Nanobody variants against a bacterial Nudix hydrolase domain-containing protein

Target, a Nudix hydrolase domain-containing protein: MDCSFNTAEGRFNFRVGAIILHNDMLLMVRNSRDPYYYSVGGRVKMNESIEAAVIREVFEETRIVYEIDRLAFIHENFFTLHTNGQRYHELSFFFYMKPSNRTNFVGGSFTQDGIEESLEWLPLSDLVNLKVYPQFFASELLKPVAEIKHFVTFE

Starting nanobody, numbered sequentially rather than by an antibody scheme: QVQLQESGGGLVQPGGSLRLSCAASGFIPNEIFASWVRQAPGEGREWVSSIISTTGSTYYADSVKGRFTIARDNVKNTLYLLMDSLKSDDTAVYYCARLSVSNLRIHYSWGQGTQVTVSS

Here is the predicted structure of the unmutated complex.
């Protein structure tokens, strides 16, 4: 069971994301329906720590156990889906993962609507020219990160 | 530290079946998944199967898919491997493992192993 739920005032989503780097490339996810990239990750389960969630989500997507390097970002995002007017209150935690020797991944995954997803390595320098979520990755992943950063966005 | 104890191995003919068990001595906080791993004589360890602790989703190596089933009894805190259609290539020591995380560090707990021998 996800620790995410609907209310009369909108949907609350509790998520984690992984920042996986290899040779200045960032691992991102794209589904076959939408023209944008998003972080490797997903919803936190009830009674699951965010540390366990991010390792689980990365394993489910890559079949590799990545170790956590550090917590990098805490993101509160308030948005409305254009297609149906659904309001979202999204809380996300993003972790840098330690590098792995394995960079070849088998297969893809599917959204809850059955849409195929694929993993792609994107140059960090290209992120500014692509539709990526969270948007702050394009600027923040090029900076030295010494402390956890907190972002609040309204869309 | 949690101790893991495998059982259920033995000698079986090709095409036969076995059920392996792995009992845990206690609760493992922040467990991510539980796994079976095997080692044939003179070879490295080969991953066999995993079950995700929070979702129950199962994963199998291609070499065993369709023949082996991983299962978990949360009440007994016991992991199982149901092995059907056994072949001589399945001969190995089978280990259970549990993966958890604490303070950004992953931790594997391993059992001592149980021998499975498939021979005509």
């Amino acid at each position: 069971m996800d620790c995410s739920f609907n209310t009369a005032e909108g949907r609350f989503n509790f998520r984690v994301g992984a920042i996986i780097l290899h040779n200045d490339m960032l691992l991102m996810v794209r589904n076959s329906r939408d023209p944008y990239y998003y972080s490797v990750g997903g919803r936190v389960k009830m009674n699951e720590s965010i540390e366990a969630a991010v390792i689980r989500e990365v394993f489910e997507e890559t079949r590799i156990v990545y170790e956590i390097d550090r917590l990098a970002f805490i993101h509160e995002n308030f948005f409305t889906l254009h297609t149906n007017g659904q309001r979202y209150h999204e809380l996300s935690f993003f972790f840098y993962m330690k590098p792995s020797n394995r960079t070849n991944f088998v297969g893809g995954s599917f959204t809850q609507d059955g849409i195929e997803e694929s993993l792609e390595w994107l140059p960090l320098s290209d992120l500014v020219n692509l539709k990526v979520y969270p948007q702050f990755f394009a600027s923040e992943l090029l900076k030295p990160v010494a402390e956890i950063k907190h972002f609040v966005t309204f869309e | 530290q949690v101790q893991l104890q495998e059982s259920g191995g033995g000698l079986v003919q090709p095409g036969g079946s076995l059920r392996l068990s792995c009992a845990a001595s206690g609760f493992i906080p922040n467990e991510i998944f539980a796994s079976w791993v095997r080692q044939a004589p003179g070879e490295g360890r080969e991953w066999v199967s995993s079950i995700i602790s929070t979702t129950g989703s199962t994963y199998y190596a291609d070499s065993v898919k369709g023949r082996f089933t991983i299962a978990r009894d949360n009440v007994k805190n016991t992991l199982y491997l149901l092995m059907d259609s056994l072949k001589s290539d399945d001969t190995a020591v089978y280990y259970c493992a549990r993966l958890s995380v604490s303070n950004l560090r992953i931790h594997y707990s391993w059992g001592q192993g149980t021998q499975v021998t498939v021979s005509s």

All structures and binding outcomes here were predicted by computer, not measured.

Variant 1. The starting nanobody, the current lead at the outset, received p.Phe33Pro and p.Ile106Val. Phe33 in CDR1 had rested against target Phe59 and Val65, and Ile106 in CDR3 against target Glu67. This variant was predicted to engage the target far less strongly than the current lead did. No reliable complex emerged. Proline may have distorted the CDR1 backbone, but the two mutations were not separated.

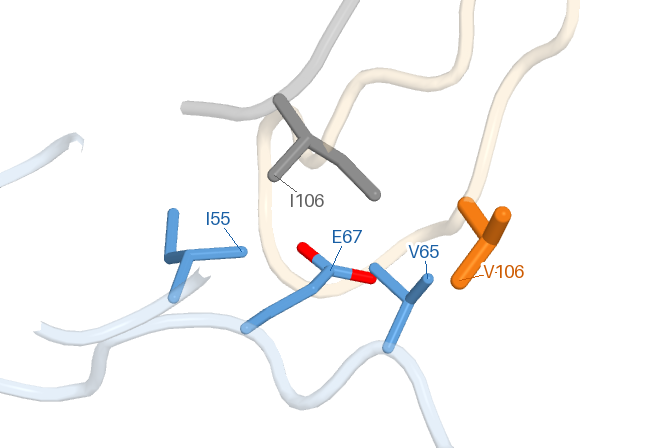
Binder p.Ile106Val is overlaid on the earlier pose, with the old side chain gray, the new one orange, and target Ile55, Val65 and Glu67 blue. Throughout, dashed lines are the polar contacts of just the one model drawn; a bond that most other predictions lack is treated as absent in the text.

Variant 2. The mutation p.Thr54Ser changed a CDR2 residue that had contacted target Lys45 and Glu48 and hydrogen-bonded to the latter. With serine in place, predicted binding fell sharply, and the nanobody's placement became uncertain. Serine keeps threonine's hydroxyl but lacks its methyl group, which suggested that the methyl supplied useful packing.

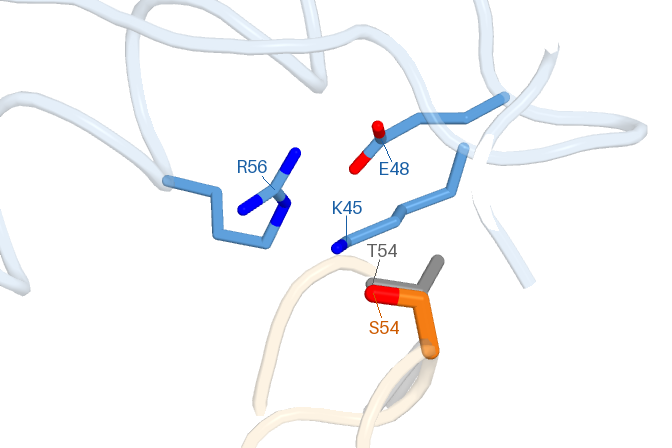
Binder p.Thr54Ser is overlaid on the earlier pose with target Lys45, Glu48 and Arg56.

Variant 3. In CDR1, p.Ile32Leu replaced a side chain lying against Ala52, Ile55 and Arg56 of a target helix. Introducing it lowered modelled binding greatly and left no dependable structure. Both residues are hydrophobic and equal in size, so the position of the branch probably mattered.

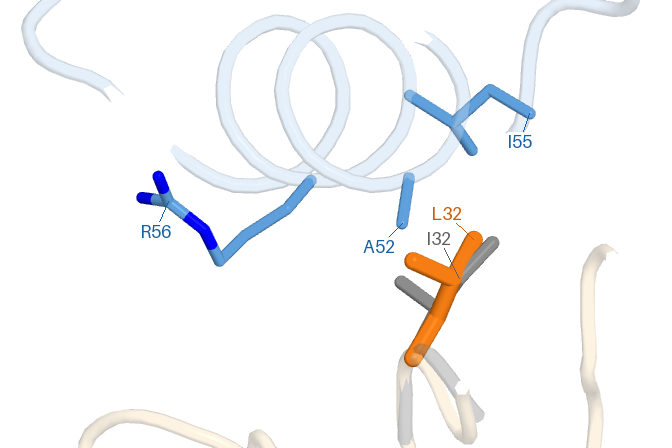
Binder p.Ile32Leu is overlaid on the earlier pose with target Ala52, Ile55 and Arg56.

Variant 4. This combined p.Asn30His in CDR1 with p.Thr54Asp in CDR2. Asn30 had hydrogen-bonded to target Ser49, and Thr54 had met target Lys45 and Glu48. The variant was predicted to bind about as strongly as the current lead and was not kept. His30 found no stable partner, Asp54 only grazed Lys45, and binder Ile106 gained contact with target Ile55. Neither original hydrogen bond appeared indispensable, although the mutations could have offset each other.

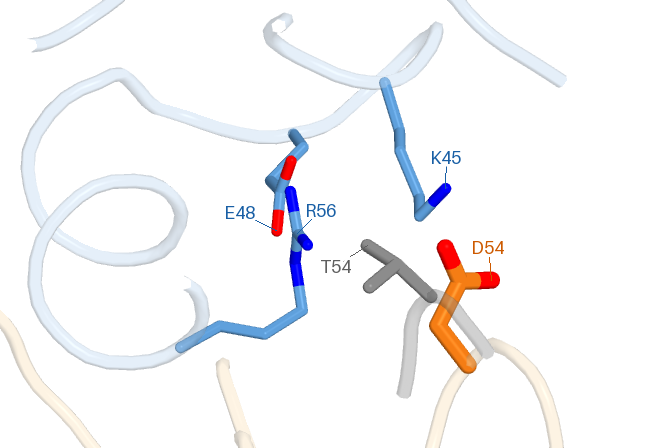
Binder p.Thr54Asp is shown with target Lys45, Glu48 and Arg56.

Variant 5. The CDR3 mutation p.Arg105Trp replaced an arginine that had no consistent contact with the target. With tryptophan there, computed binding dropped steeply, and no trustworthy pose was obtained. The contacts did not explain this, though an effect on loop shape or overall charge was possible.

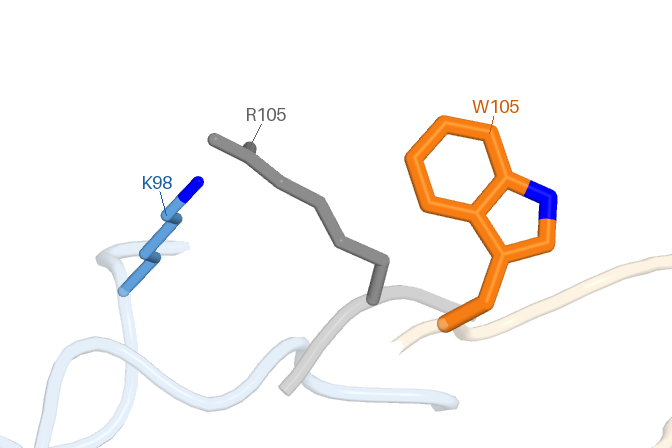
Binder p.Arg105Trp is overlaid on the earlier pose with target Lys98.

Variant 6. Here p.Thr54Ser was paired with p.Asn103Gly. Thr54 had sat against target Lys45 and Glu48, while Asn103 in CDR3 had just brushed target Glu51. Introducing the pair greatly reduced predicted binding, leaving the complex unresolved. The serine alone had been enough for a large loss, so all that could be said of glycine was that it provided no rescue.

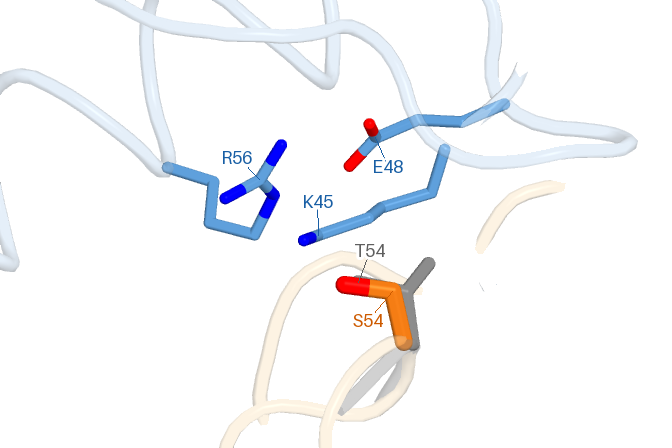
Binder p.Thr54Ser is superimposed on the earlier pose beside target Lys45, Glu48 and Arg56.

Variant 7. In CDR2, p.Tyr59Gln removed a ring that had lain against target Phe59, Glu60 and Arg63. The glutamine variant was expected to engage the target much more weakly than the current lead. Its position could not be modelled reliably. A flexible amide was probably a poor substitute for a broad aromatic face beside phenylalanine and arginine.

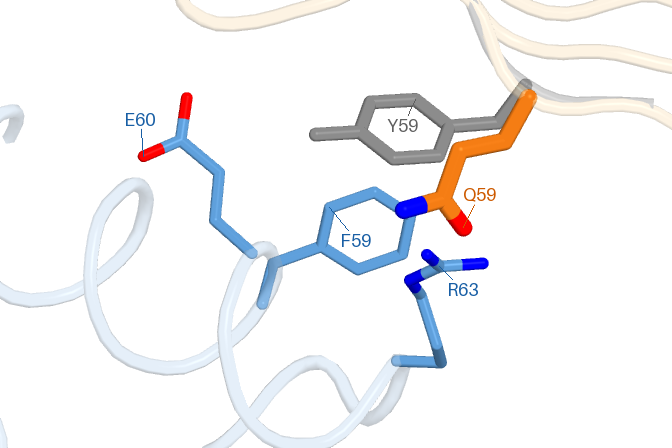
Binder p.Tyr59Gln is overlaid on the earlier pose with target Phe59, Glu60 and Arg63.

Variant 8. The mutation p.Thr55Ser trimmed a CDR2 residue that had touched target Lys45. With it in place, predicted binding fell a long way, and no clear binding mode remained. Losing the methyl may have reduced contact with the lysine or loosened the loop, with nothing gained in return.

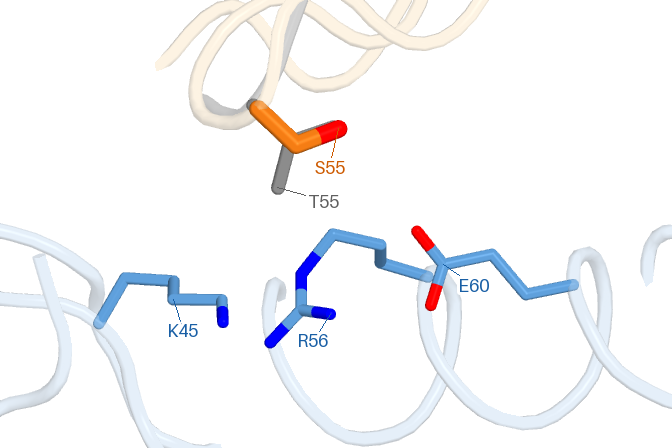
Binder p.Thr55Ser is overlaid on the earlier pose with target Lys45, Arg56 and Glu60.

Variant 9. Near the end of CDR3, p.Tyr108Trp enlarged a residue that had made only glancing contact with target Val65. Introducing it cut computed binding severely, without yielding a credible complex. So slight a contact hardly accounted for the loss; the larger ring may have fitted poorly within the nanobody itself.

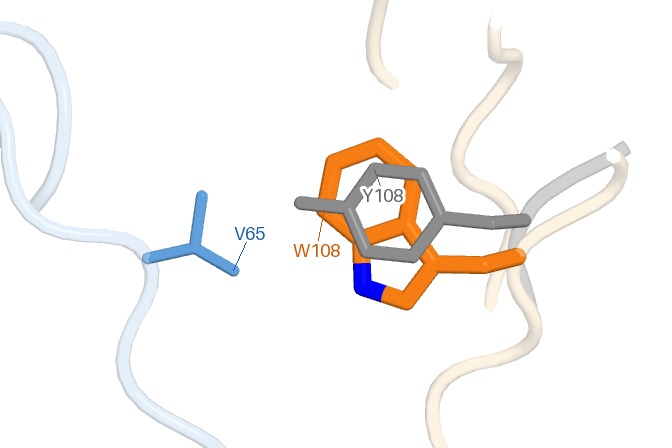
Binder p.Tyr108Trp is shown with target Val65.

Variant 10. In CDR2, p.Thr54Val put a methyl in place of the hydroxyl of Thr54, which had touched target Lys45 and hydrogen-bonded to target Glu48. This variant was predicted to engage the target far more strongly and became the current lead. Val54 kept both neighbours without the hydrogen bond. Together with the serine result, this suggested that a branched, nonpolar residue suited the hydrocarbon stems of these charged side chains. Aspartate had been tolerated alongside His30, perhaps through attraction to Lys45, so nonpolar character seemed a preference rather than a requirement.

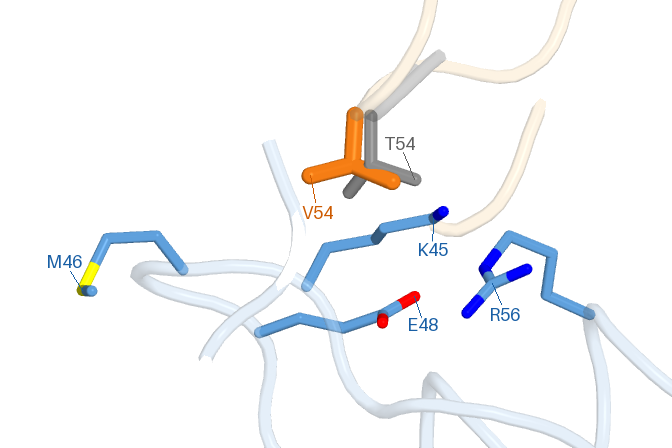
Binder p.Thr54Val is shown with target Lys45, Met46, Glu48 and Arg56.

Variant 11. On the Val54 background, p.Phe33Ile replaced the CDR1 ring that had contacted target Phe59 and Val65. With isoleucine in place, modelled binding stayed about level, and Phe33 was retained. Ile33 reached Phe59 but not Val65, implying that a hydrophobic contact with Phe59 was sufficient here.

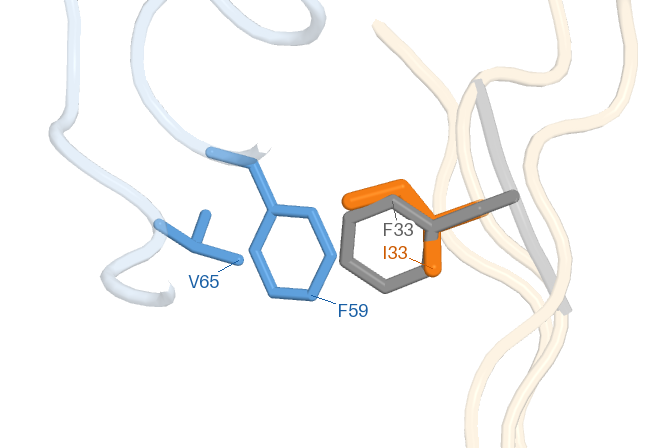
Binder p.Phe33Ile is shown with target Phe59 and Val65.

Variant 12. The CDR2 mutation p.Ile52Asp placed a charge where isoleucine had leaned on target Arg56 and Phe59. Introducing it lowered predicted binding drastically, and no convincing pose was found. Although aspartate can pair with arginine, the lost hydrophobic surface and the cost of stripping water from a carboxylate probably outweighed any attraction.

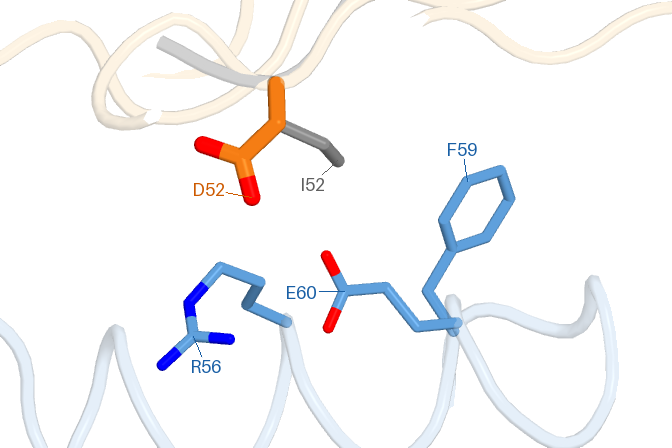
Binder p.Ile52Asp is overlaid on the earlier pose with target Arg56, Phe59 and Glu60.

Variant 13. Also in CDR2, p.Thr55Asp placed a charge where threonine had rested against target Lys45. The variant was computed to bind more strongly than the current lead and replaced it. Asp55 kept the contact and added a salt bridge to Lys45, the likely source of the gain. Unlike serine, aspartate offered a complementary charge in exchange for the missing methyl.

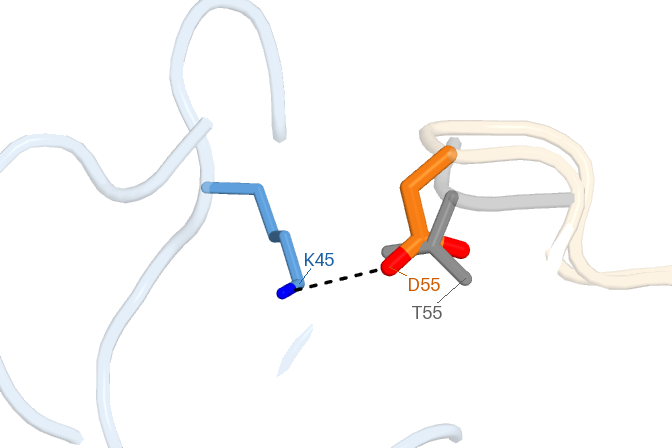
Binder p.Thr55Asp is shown with target Lys45.

Variant 14. This paired p.Phe33Leu with p.Val101Ile. Phe33 had contacted target Phe59 and Val65, and Val101 in CDR3 had met target Glu51, Ala52 and Ile55. With both in place, predicted binding held roughly steady, and neither was carried forward. Leu33 kept only Phe59, while Ile101 kept Ala52 and Ile55. Binder Trp47, Tyr59 and Ile106 gained contacts with target Arg63, Phe59 and Ile55, respectively, and binder Asn30 lost its hydrogen bond to target Ser49. These shifts may have cancelled out.

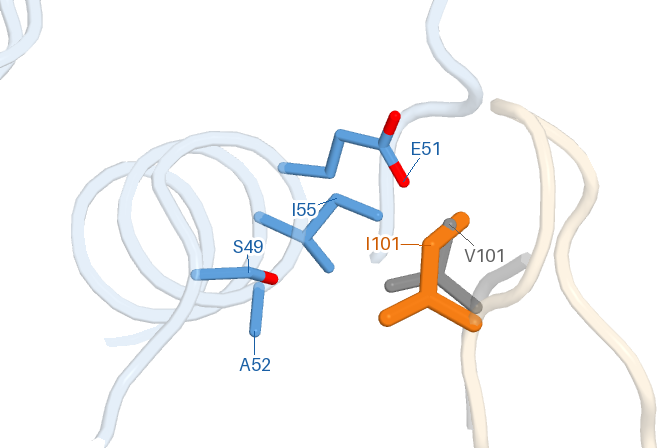
Binder p.Val101Ile is shown with target Ser49, Glu51, Ala52 and Ile55.

Variant 15. The mutations p.Asn30Gly and p.Asp55Thr changed the CDR1 residue hydrogen-bonded to target Ser49 and the CDR2 residue salt-bridged to target Lys45. Introducing them lowered expected binding by a wide margin. Gly30 merely skimmed target Ala52, and Thr55 touched Lys45 without the charge pairing, although binder Tyr59 gained contact with target Phe59. Losing the salt bridge probably contributed, and glycine may also have made CDR1 too flexible, but it was never tested alone.

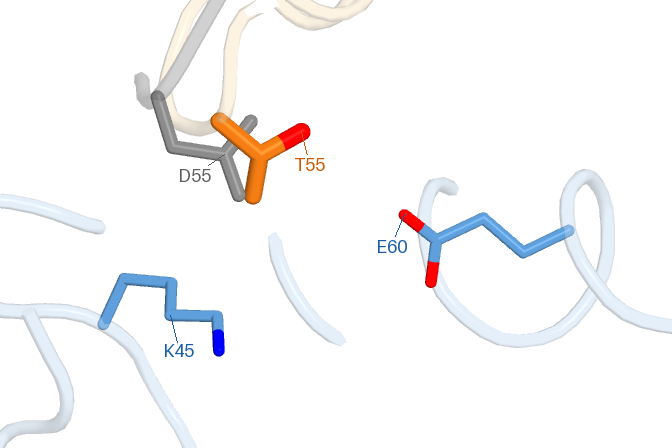
Binder p.Asp55Thr is shown with target Lys45 and Glu60.

Variant 16. Here p.Ile32Val in CDR1 accompanied p.Leu104Tyr in CDR3. Ile32 had lain against target Ala52, Ile55 and Arg56. Leu104 had contacted target Glu51 and Ile68, with a backbone hydrogen bond to Glu51. This variant was predicted to engage the target more strongly, and both mutations entered the current lead. Val32 kept the same partners, while Tyr104 preserved leucine's interactions and also reached target Arg70 and Phe95. An aromatic ring extending onto these strand residues was a plausible explanation, but valine's share could not be separated from tyrosine's.

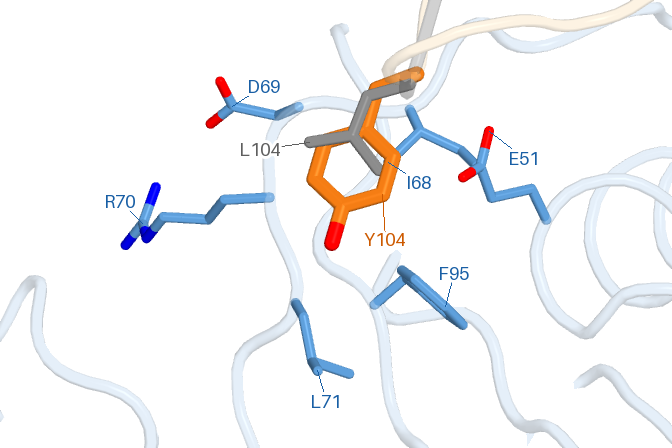
Binder p.Leu104Tyr is shown with target Glu51, Ile68, Arg70 and Phe95.

Variant 17. In CDR2, p.Ser50Ile enlarged a small residue that had touched target Phe59. With isoleucine in place, computed binding remained about the same, so Ser50 stayed. Ile50 contacted both Phe59 and Phe110 of the target, but binder framework residue Trp47 lost its contact with Phe59. The extra bulk apparently traded one interaction for another.

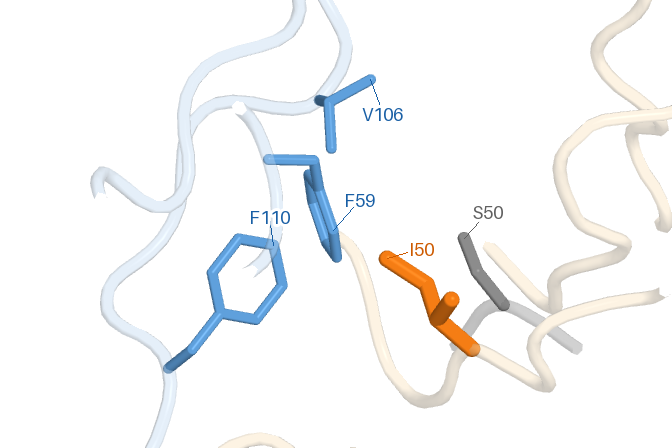
Binder p.Ser50Ile is shown with target Phe59, Val106 and Phe110.

The best design overall was variant 16, carrying p.Ile32Val, p.Thr54Val, p.Thr55Asp and p.Leu104Tyr. It was predicted to bind far better than the starting nanobody, with a confidently modelled interface.

Final sequence: QVQLQESGGGLVQPGGSLRLSCAASGFIPNEVFASWVRQAPGEGREWVSSIISVDGSTYYADSVKGRFTIARDNVKNTLYLLMDSLKSDDTAVYYCARLSVSNYRIHYSWGQGTQVTVSS

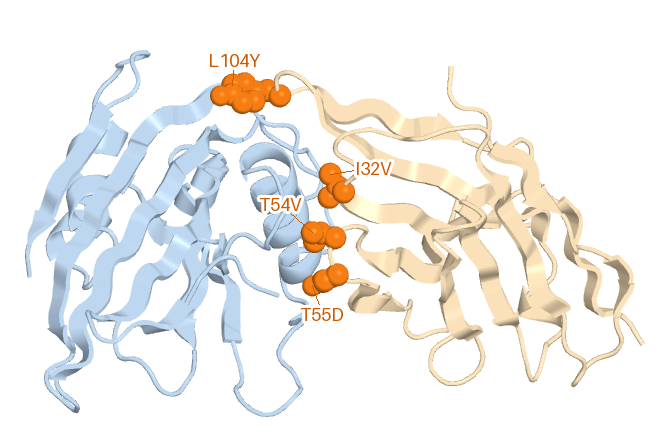
The whole final complex is shown with the target pale blue, the binder pale orange, and side chains that differ from the start as orange spheres.

Overall, the predictions favored hydrophobic cover over the target helix around Ala52, Ile55, Arg56 and Phe59, supplied by binder Val32, Phe33, Trp47, Ile52 and Val101. They also favored an aromatic residue at binder position 59, where tyrosine ended up against target Glu60, Arg63 and Phe110 and hydrogen-bonded to Glu60. Target Lys45 was best served by two different neighbours, a nonpolar valine at binder position 54 and an acidic aspartate at 55. In CDR3, tyrosine at 104, tested only with Val32, extended the interface to target Arg70 and Phe95, while Leu99 and Ile106 covered target Val65 and Glu67.

On the binder, position 33 accepted other sizeable hydrophobic residues, and added bulk at 50 brought no predicted gain. The predictions argued against serine at 54 or 55, leucine at 32, aspartate at 52, glutamine at 59, and tryptophan at 105 or 108, even though those last two positions had made little or no target contact. Proline at 33 and glycine at 30 were also suspect, though each was seen only alongside another mutation.